# Tuning a nanobody against a Pseudomonas acyltransferase

Target, a Pseudomonas acyltransferase: MLQAFIVVDSCEYRLTGTPKIRKSFPKMLAGFELDTLIQRGLKVGENFSMQPDCFIDFSHCWLITIGSSVRFAPRVQLIAHDGSLRGTTGRVKIGLIKIGDNVFIGNGAIVLPGVTIGDNTVIGAGSVVTKDIPPNSVACGNPARVICATSDLANKGQTHPDAAVFDTNYTIERNISDSMKKEMIEALSNNGRIGYIHLK

Starting nanobody: EVQLVESGGGLVQAGGSLRLSCAASGFTISSNDSTWYRQAPGKEREWVAAIVENGVKIYADSVKGRFTISRDNSKNTVYLQMNSLKPEDTAVYYCNVQYDIGDFDSISYWGQGTQVTVSS

Predicted complex (target, then binder):
């Protein structure tokens, strides 16, 4: 039984010294690794990516389906159960979560039980998605509401026309130099505070 | 009691038009999101169009430019105007409303459906 909760690590302590005895409960990080979630029944399409600190309901993840080309920003949470009324009703709510293809879920968004998010949809940062979001939508807020079509977001003619544009050399992945960082700060300080990095 | 009743389906030749209605009783449609779905025999239910409580309208790519969703709050009714119909639009069309029952929950209500058949 102990092994069911652990691919434990006490190894961070093994690498750094002599950790004492200590905890008798499993390390939570092991329960959240994507491969473990898939073994527990999470369904995930191709080209899924998630940033750090996301939380997928590890104890109910067989209720969750994620499509292809889905991207999670940091701190996204998928929650397939809700125990808030357990004390008064003796029940825990559960619900299916279905995320379509080509979906982006913004930083810190929370998806609640029973929600379907349609294909080609963008969920704004900090949103709490309490009900279904149709395909081709941009939704945000708490509770999240559709504010426009995804195509409308891409085609706004009122973007920042004079904004600075940088190439991919201005990224951590390409070892951006201190002088390039100063260049970015100066360009943005002098010209509207908003710029772009052109990927590719 | 909450009820959704679809009407306006029928048989039409390709290139023709139909207007579907979804009449609601027991709640006010202007306070909720309304969606049309369709289901052809042997296929999964397909989302078609939505009008959200704030009036934003969203369409599936396959119907954009041909179908128009609208709402008449005085009649508590949602419409789907379907123009330039194609045989692949043949399906049972369902009206759906998501009704909020609190900060953390909602209920989906569905109509019984109305058949649309487009002959070539």
């Amino acid at each position: 039984m102990l092994q069911a909760f652990i691919v434990v690590d006490s190894c961070e302590y093994r690498l750094t010294g002599t950790p004492k005895i200590r905890k008798s409960f499993p390390k939570m990080l092991a329960g959240f690794e994507l491969d473990t979630l898939i073994q527990r029944g999470l369904k995930v399409g191709e080209n899924f990516s998630m940033q750090p600190d996301c939380f997928i309901d590890f104890s109910h993840c067989w209720l969750i389906t994620i499509g292809s080309s889905v991207r999670f920003a940091p701190r996204v949470q998928l929650i397939a159960h809700d125990g808030s009324l357990r004390g008064t009703t003796g029940r825990v709510k559960i619900g299916l979560i279905k995320i379509g293809d080509n979906v982006f879920i913004g930083n810190g968004a929370i998806v609640l039980p029973g929600v379907t998010i349609g294909d080609n949809t963008v969920i704004g940062a900090g949103s709490v998605v309490t009900k279904d979001i149709p395909p081709n939508s941009v939704a945000c807020g708490n509770p999240a509401r559709v504010i426009c079509a995804t195509s409308d977001l891409a085609n706004k003619g009122q973007t920042h026309p004079d904004a600075a544009v940088f190439d991919t050399n201005y990224t951590i992945e390409r070892n951006i130099s201190d002088s390039m960082k100063k260049e970015m700060i100066e360009a943005l300080s002098n010209n509207g505070r908003i710029g772009y990095i052109h990927l590719k | 009691e909450v009820q959704l009743v679809e009407s306006g389906g029928g048989l039409v030749q390709a290139g023709g038009s139909l207007r579907l209605s979804c009449a609601a009783s027991g709640f006010t449609i202007s306070s909720n999101d309304s969606t049309w779905y369709r289901q052809a025999p042997g296929k999964e239910r397909e989302w078609v169009a939505a009008i959200v409580e704030n009036g934003v309208k969203i369409y599936a790519d396959s119907v954009k430019g041909r179908f128009t969703i609208s709402r008449d709050n005085s009649k508590n009714t949602v419409y789907l105007q379907m123009n330039s119909l194609k045989p692949e639009d043949t399906a049972v069309y369902y009206c759906n409303v998501q009704y909020d029952i609190g900060d953390f929950d909602s209920i989906s209500y569905w109509g019984q459906g109305t058949q649309v058949t487009v002959s070539s």

Residues are numbered sequentially along each chain, not by an antibody scheme. All structures and binding effects here are computed; none are measured.

## The site

The binder's CDR2 and framework W47 cover a largely nonpolar patch that includes target P134, P135, V146, C148 and A149. Nearby lie positive charges: target K131 pairs with binder D33 and D100, target R145 with binder E53, and target K93 with binder D105.

Each round applies one or more swaps to the parent, the best design so far. Target residues are marked as such; all others belong to the binder.

## Round 1: I58->L

The I58->L variant is predicted to bind more strongly than the starting design and becomes the parent. In CDR2, isoleucine rests against target N136, V146 and A149, whereas leucine meets target P134, S137 and A149. The side chains match in size and differ in branching, so the gain probably reflects shape.

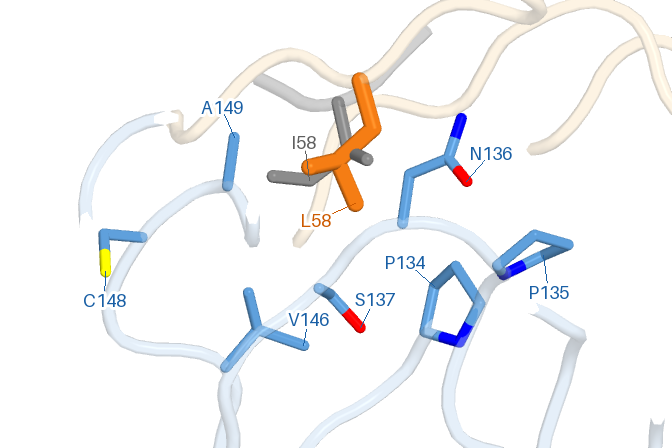
I58->L near target P134, S137 and A149, with the old side chain gray, the new one orange and target residues blue. Throughout, dashed lines are the polar contacts of just the one model drawn; the description keeps to bonds found in a majority of the models.

## Round 2: A50->L/L58->D/Y59->N

Relative to the parent, these CDR2 swaps sharply lower predicted affinity. Previously, A50 and L58 touch target P134, and the Y59 backbone hydrogen-bonds to target N136. The variant cannot be placed reliably, so its contacts are unknown. Crowding at 50 or a charge on the nonpolar patch could be responsible.

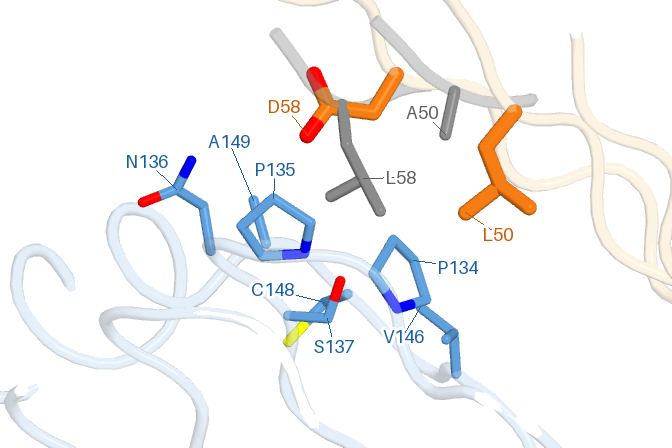
L58->D and A50->L near target P134, S137 and A149.

## Round 3: E53->D

The prediction places E53->D level with the parent, which stays. This CDR2 glutamate forms salt bridges with target K131 and R145, while the shorter aspartate reaches only the arginine. Reaching the lysine from here appears dispensable.

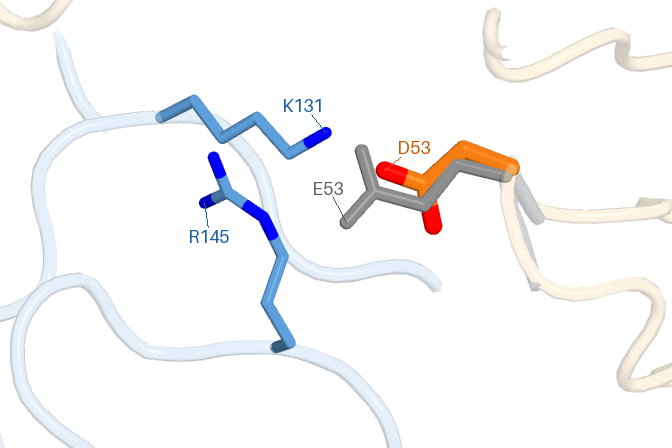
E53->D beside target K131 and R145.

## Round 4: E53->D/V56->I/S108->K

Carrying these swaps, the binder is predicted to bind better, and it becomes the parent. D53 again pairs with target R145. Position 56 in CDR2 shifts from target V146 and C148 to target V146 and I147. In CDR3, where S108 has no lasting contact, K108 forms a salt bridge with target D132 and a hydrogen bond to the target G114 backbone. D103 also moves from target T130 to target P143.

Lysine offers the reach and charge to engage an acid on this otherwise basic surface, though its contribution is not isolated.

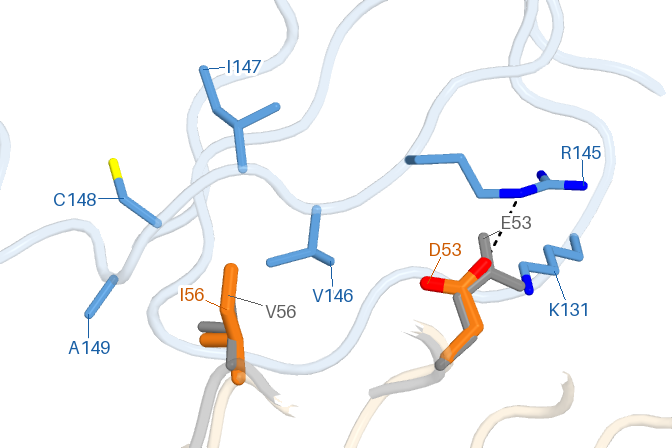
V56->I and E53->D near target K131, R145, V146 and I147.

## Round 5: I56->V/I101->G/G102->D

With these swaps, the modelled complex holds about as well as before, and the parent stays. Valine returns from target I147 to target C148 while keeping target V146. CDR3 positions 101 and 102 make no persistent contact before or after, which may explain their tolerance.

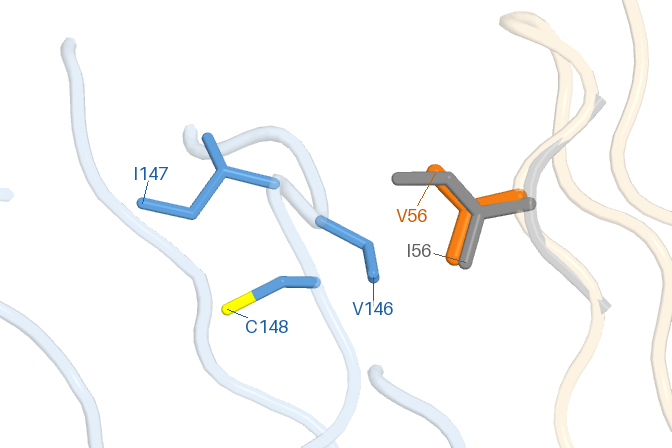
I56->V against target V146, I147 and C148.

## Round 6: D103->Y/D105->N/K108->D

Predicted binding of this CDR3 variant is far weaker than the parent's. Y103 gives up the contact with target P143, and N105 holds target K93 by a hydrogen bond instead of a salt bridge. D108 puts a negative charge beside target D132, and D100 loses its bridges to target K131 and R145. Repulsion and lost charge pairing plausibly act together.

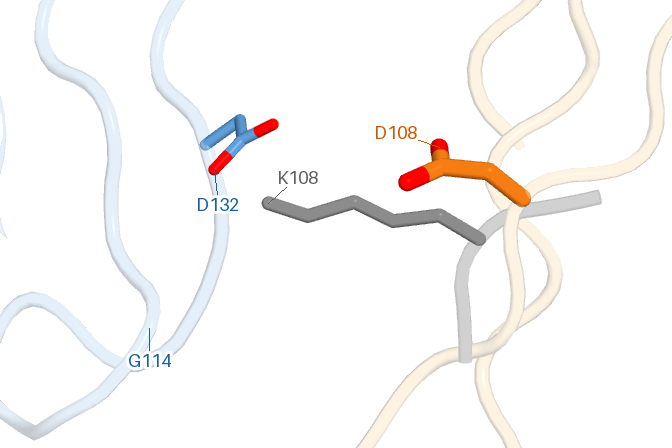
K108->D beside target G114 and D132.

## Round 7: D53->W/Q98->N/F104->N

Against the parent, this combination lowers predicted affinity. W53 lies against target R145 and hydrogen-bonds to the target V146 backbone, but cannot form a salt bridge. In CDR3, the shorter N98 loses the hydrogen bond to the target D132 backbone, while N104 settles against target L112 and T130. D33 and D100 also release target K131. The new contacts apparently fail to repay these polar losses.

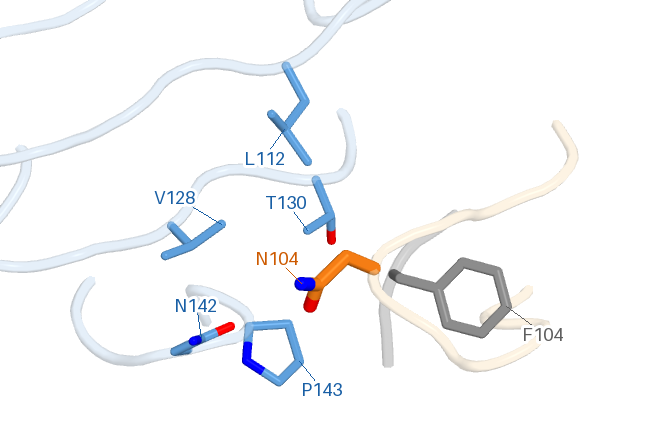
F104->N near target L112, T130 and N142.

## Round 8: S106->P

S106->P is computed to be level with the parent and is not kept. This CDR3 serine only grazes target T130 and K131, whereas proline sits against them. F104 gains contact with target T130 as D103 leaves target P143, so small changes may cancel.

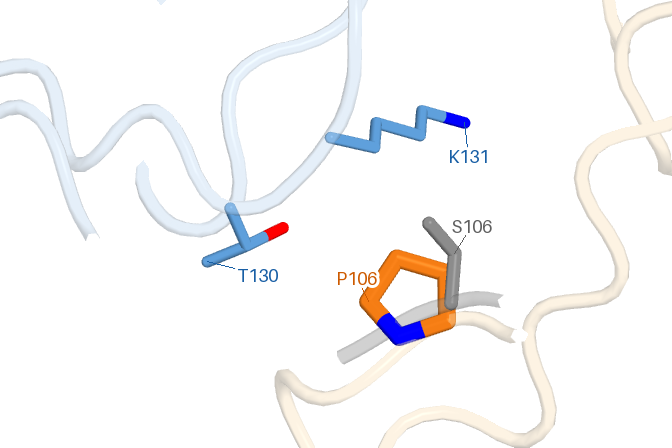
S106->P beside target T130 and K131.

## Round 9: N54->A/D100->L/S106->M

With these swaps, the binder is expected to bind worse than the parent. Alanine cannot make the hydrogen bond from N54, in CDR2, to the target V146 backbone. Leucine at CDR3 position 100 drops the salt bridges to target K131 and R145 and finds no replacement. M106 does lean on target K131, but that seems too little compensation.

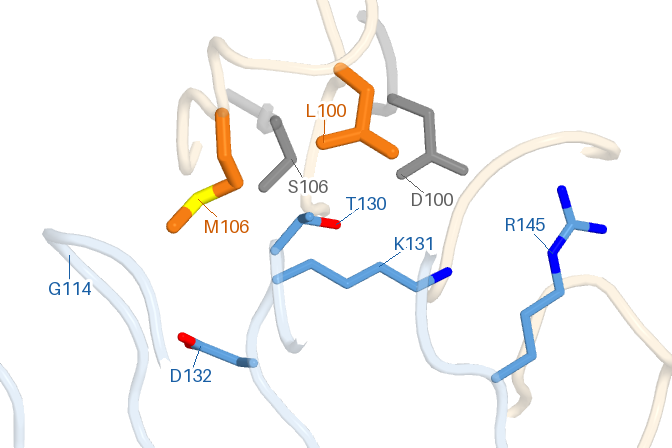
S106->M and D100->L near target T130, K131 and R145.

## Round 10: A50->I/F104->N/S106->W

These swaps weaken the modelled complex. I50 still touches target P134, N104 meets target T130, and W106 covers target T130 and K131, hydrogen-bonding to the threonine. The losses lie elsewhere: L58 leaves target P134, Y59 leaves target N136, and D100 leaves target K131. Added bulk may shift the binder on the site.

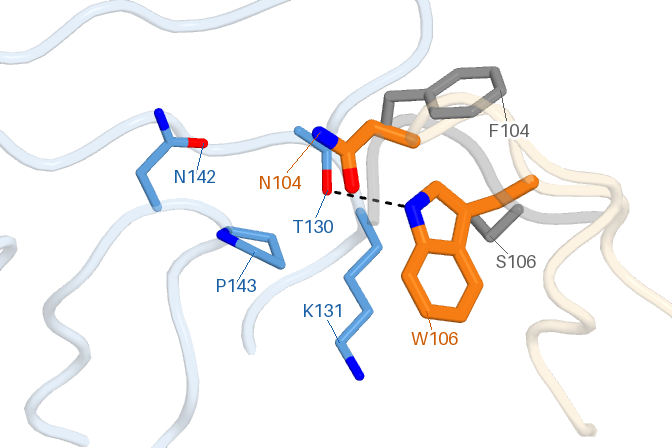
S106->W and F104->N near target T130, K131 and N142.

## Round 11: D53->N/L58->W/D105->G

This variant's predicted binding is far weaker than the parent's. N53 and G105 give up the salt bridges to target R145 and K93, respectively. W58 keeps target P134 but trades target A149 for target P135, bonding to its backbone, while Y59 loses its hydrogen bond to target N136. Both the missing acids and the large ring could contribute.

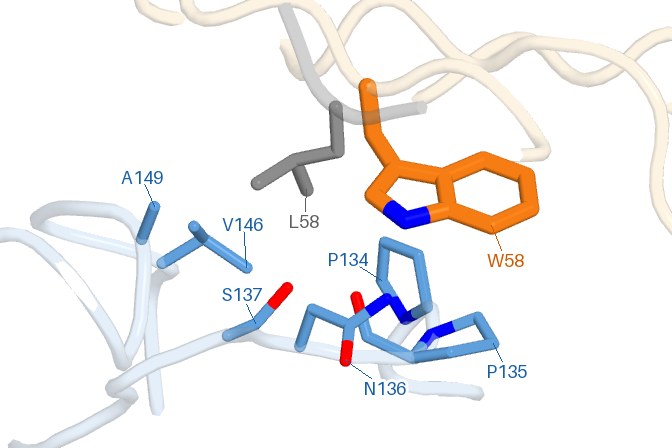
L58->W near target P134, P135, N136 and A149.

## Round 12: I56->M/F104->M/D105->W

With the parent as the baseline, these swaps reduce predicted affinity. M56 slides off target V146 to lie on target I147 and C148, and M104 loses even phenylalanine's faint contact. W105 rests against target L85 and K93 without the former salt bridge. Nonpolar contact may be a poor substitute for that charge pair, though the effects are not separated.

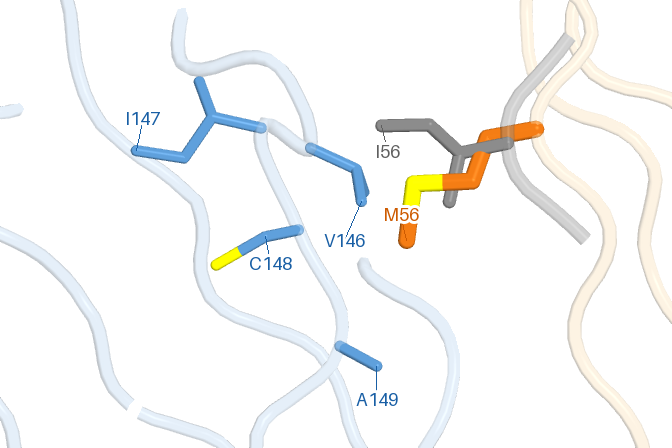
I56->M against target V146, I147 and C148.

## Round 13: D103->F

The prediction puts D103->F on par with the parent, which stays. Aspartate touches target P143, while phenylalanine finds no stable partner. F104 gains contact with target L112 and T130, and D100 loses its bridge to target K131. Position 103 appears to contribute little, and an individual salt bridge can evidently go without a net predicted cost.

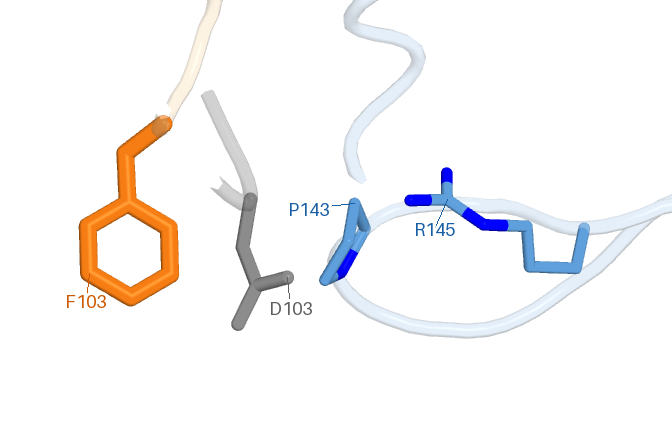
D103->F near target P143 and R145.

## Round 14: D33->E/S106->W/K108->Q

Carrying this set, the binder is predicted to bind worse than the parent. In CDR1, E33 keeps its charge but touches target P134 instead of pairing with target K131. Q108 hydrogen-bonds to target D132, losing the salt bridge and the bond to target G114. W106 lies on target G114 and K131, and D100 releases target R145. Weaker charge pairing is again a plausible cause.

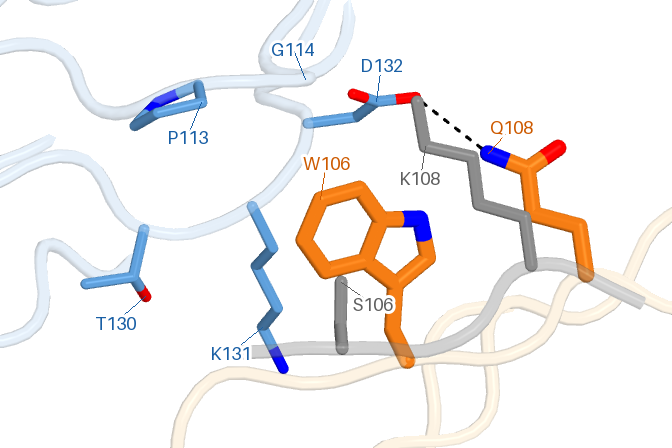
S106->W and K108->Q near target G114, K131 and D132.

## Round 15: I56->W

Owing to I56->W, the modelled complex weakens greatly. Isoleucine fits against target V146 and I147; tryptophan reaches only target C148, and the Y59 backbone loses its hydrogen bond to target N136. The swap stands alone, so the loss belongs to it. The ring is probably too large to let CDR2 sit close to this strand.

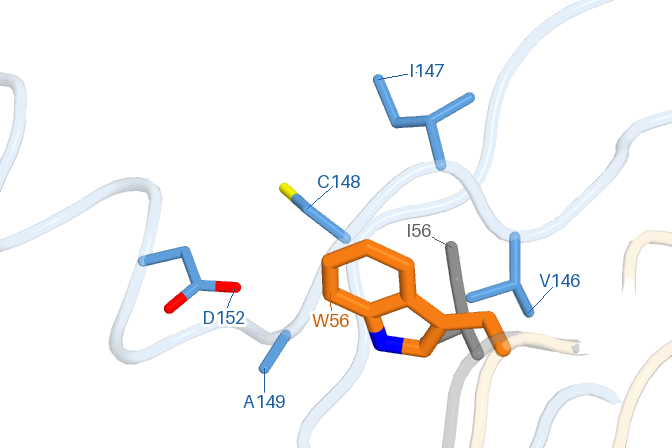
I56->W near target V146, I147 and C148.

## Round 16: D100->E/F104->Y/S106->V

Predicted binding of this variant is stronger than the parent's, and it becomes the new parent. E100 keeps the salt bridges to target K131 and R145 with a longer side chain. Where phenylalanine only brushes the surface, Y104 lies against target L112, T130 and N142 and hydrogen-bonds to the asparagine. V106 makes firmer contact with target K131 than serine does. CDR3 seems to fit more closely while preserving its charges, but no single swap can take the credit.

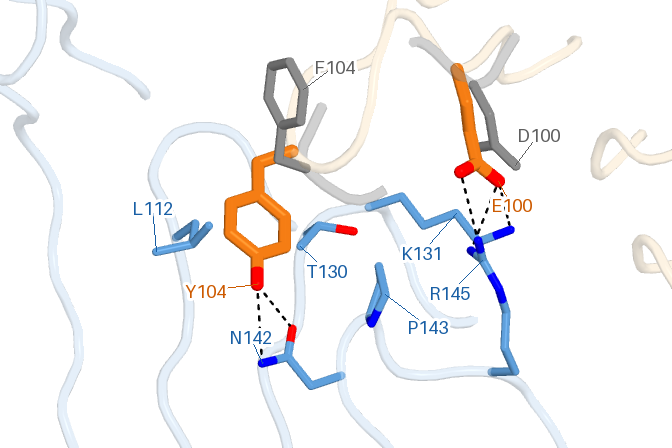
F104->Y and D100->E near target L112, T130, K131, N142 and R145.

## Round 17: D33->R/D105->N/V106->D

Compared with the new parent, these swaps greatly lower predicted affinity. R33 cannot pair with target K131 and instead meets target P134 and the target D132 backbone. N105 leaves target K93 for target G114, K131 and D132, while D106 loses valine's contact. A50, D53 and Q98 lose contacts too, suggesting that the altered charges disturb the whole binding arrangement.

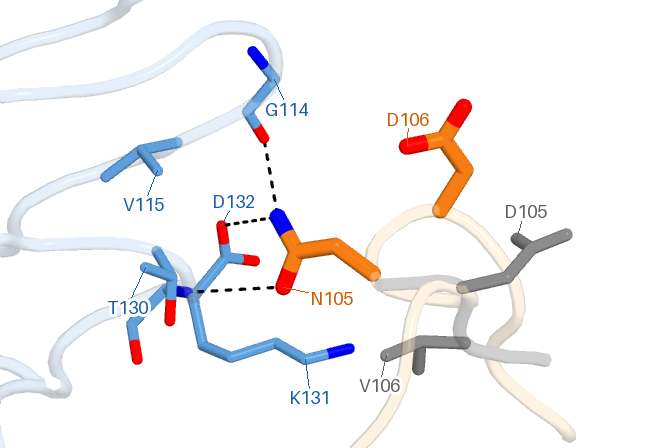
D105->N and V106->D near target G114, K131 and D132, with the old binder laid onto the new pose.

## Round 18: Y104->G

Y104->G is computed to be level with the parent and is not kept. Glycine loses tyrosine's packing and its hydrogen bond to target N142, only skimming target T130, while E100 adds contact with target K131. The contacts do not explain why so much can go at so little cost. The result cautions against crediting tyrosine for round 16.

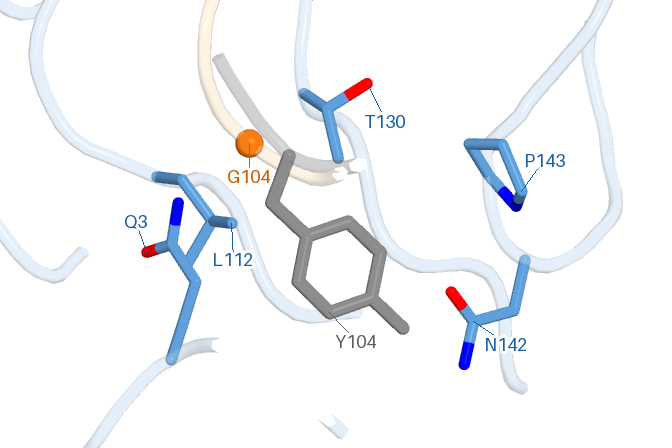
Y104->G near target L112, T130 and N142.

## The resulting design

The best design comes from round 16 and carries E53->D/V56->I/I58->L/D100->E/F104->Y/S106->V/S108->K. It is predicted to bind far better than the start, with a confidently modelled interface.

Final sequence: EVQLVESGGGLVQAGGSLRLSCAASGFTISSNDSTWYRQAPGKEREWVAAIVDNGIKLYADSVKGRFTISRDNSKNTVYLQMNSLKPEDTAVYYCNVQYEIGDYDVIKYWGQGTQVTVSS

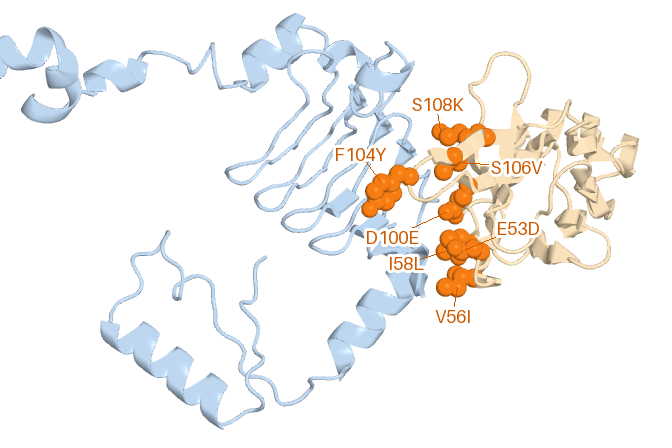
The whole final complex, with the target pale blue, the binder pale orange and side chains that differ from the start as orange spheres.

## What this target wants

On the nonpolar patch, the predictions favor medium aliphatic side chains: leucine at 58 against target P134 and A149, and isoleucine, or probably valine, at 56 against target V146. Single swaps give the clearest evidence at these positions. W47, A50 and V52 complete the packing, while N54, the Y59 backbone and Q98 supply hydrogen bonds.

Around the patch, the predictions favor complementary charges: acids at 33, 53 and 100 facing target K131 and R145, aspartate at 105 facing target K93, and lysine at 108 facing target D132. This evidence comes mostly from combined swaps, so it supports the pattern more firmly than any individual pair. Positions 101 to 104 appear tolerant, and 106 accepts serine, proline or valine.

The predictions argue against tryptophan at 56 and, less directly, against bulk at 50, an acid or a large ring at 58, and removing or reversing the paired charges, even when the replacement makes new contacts of its own.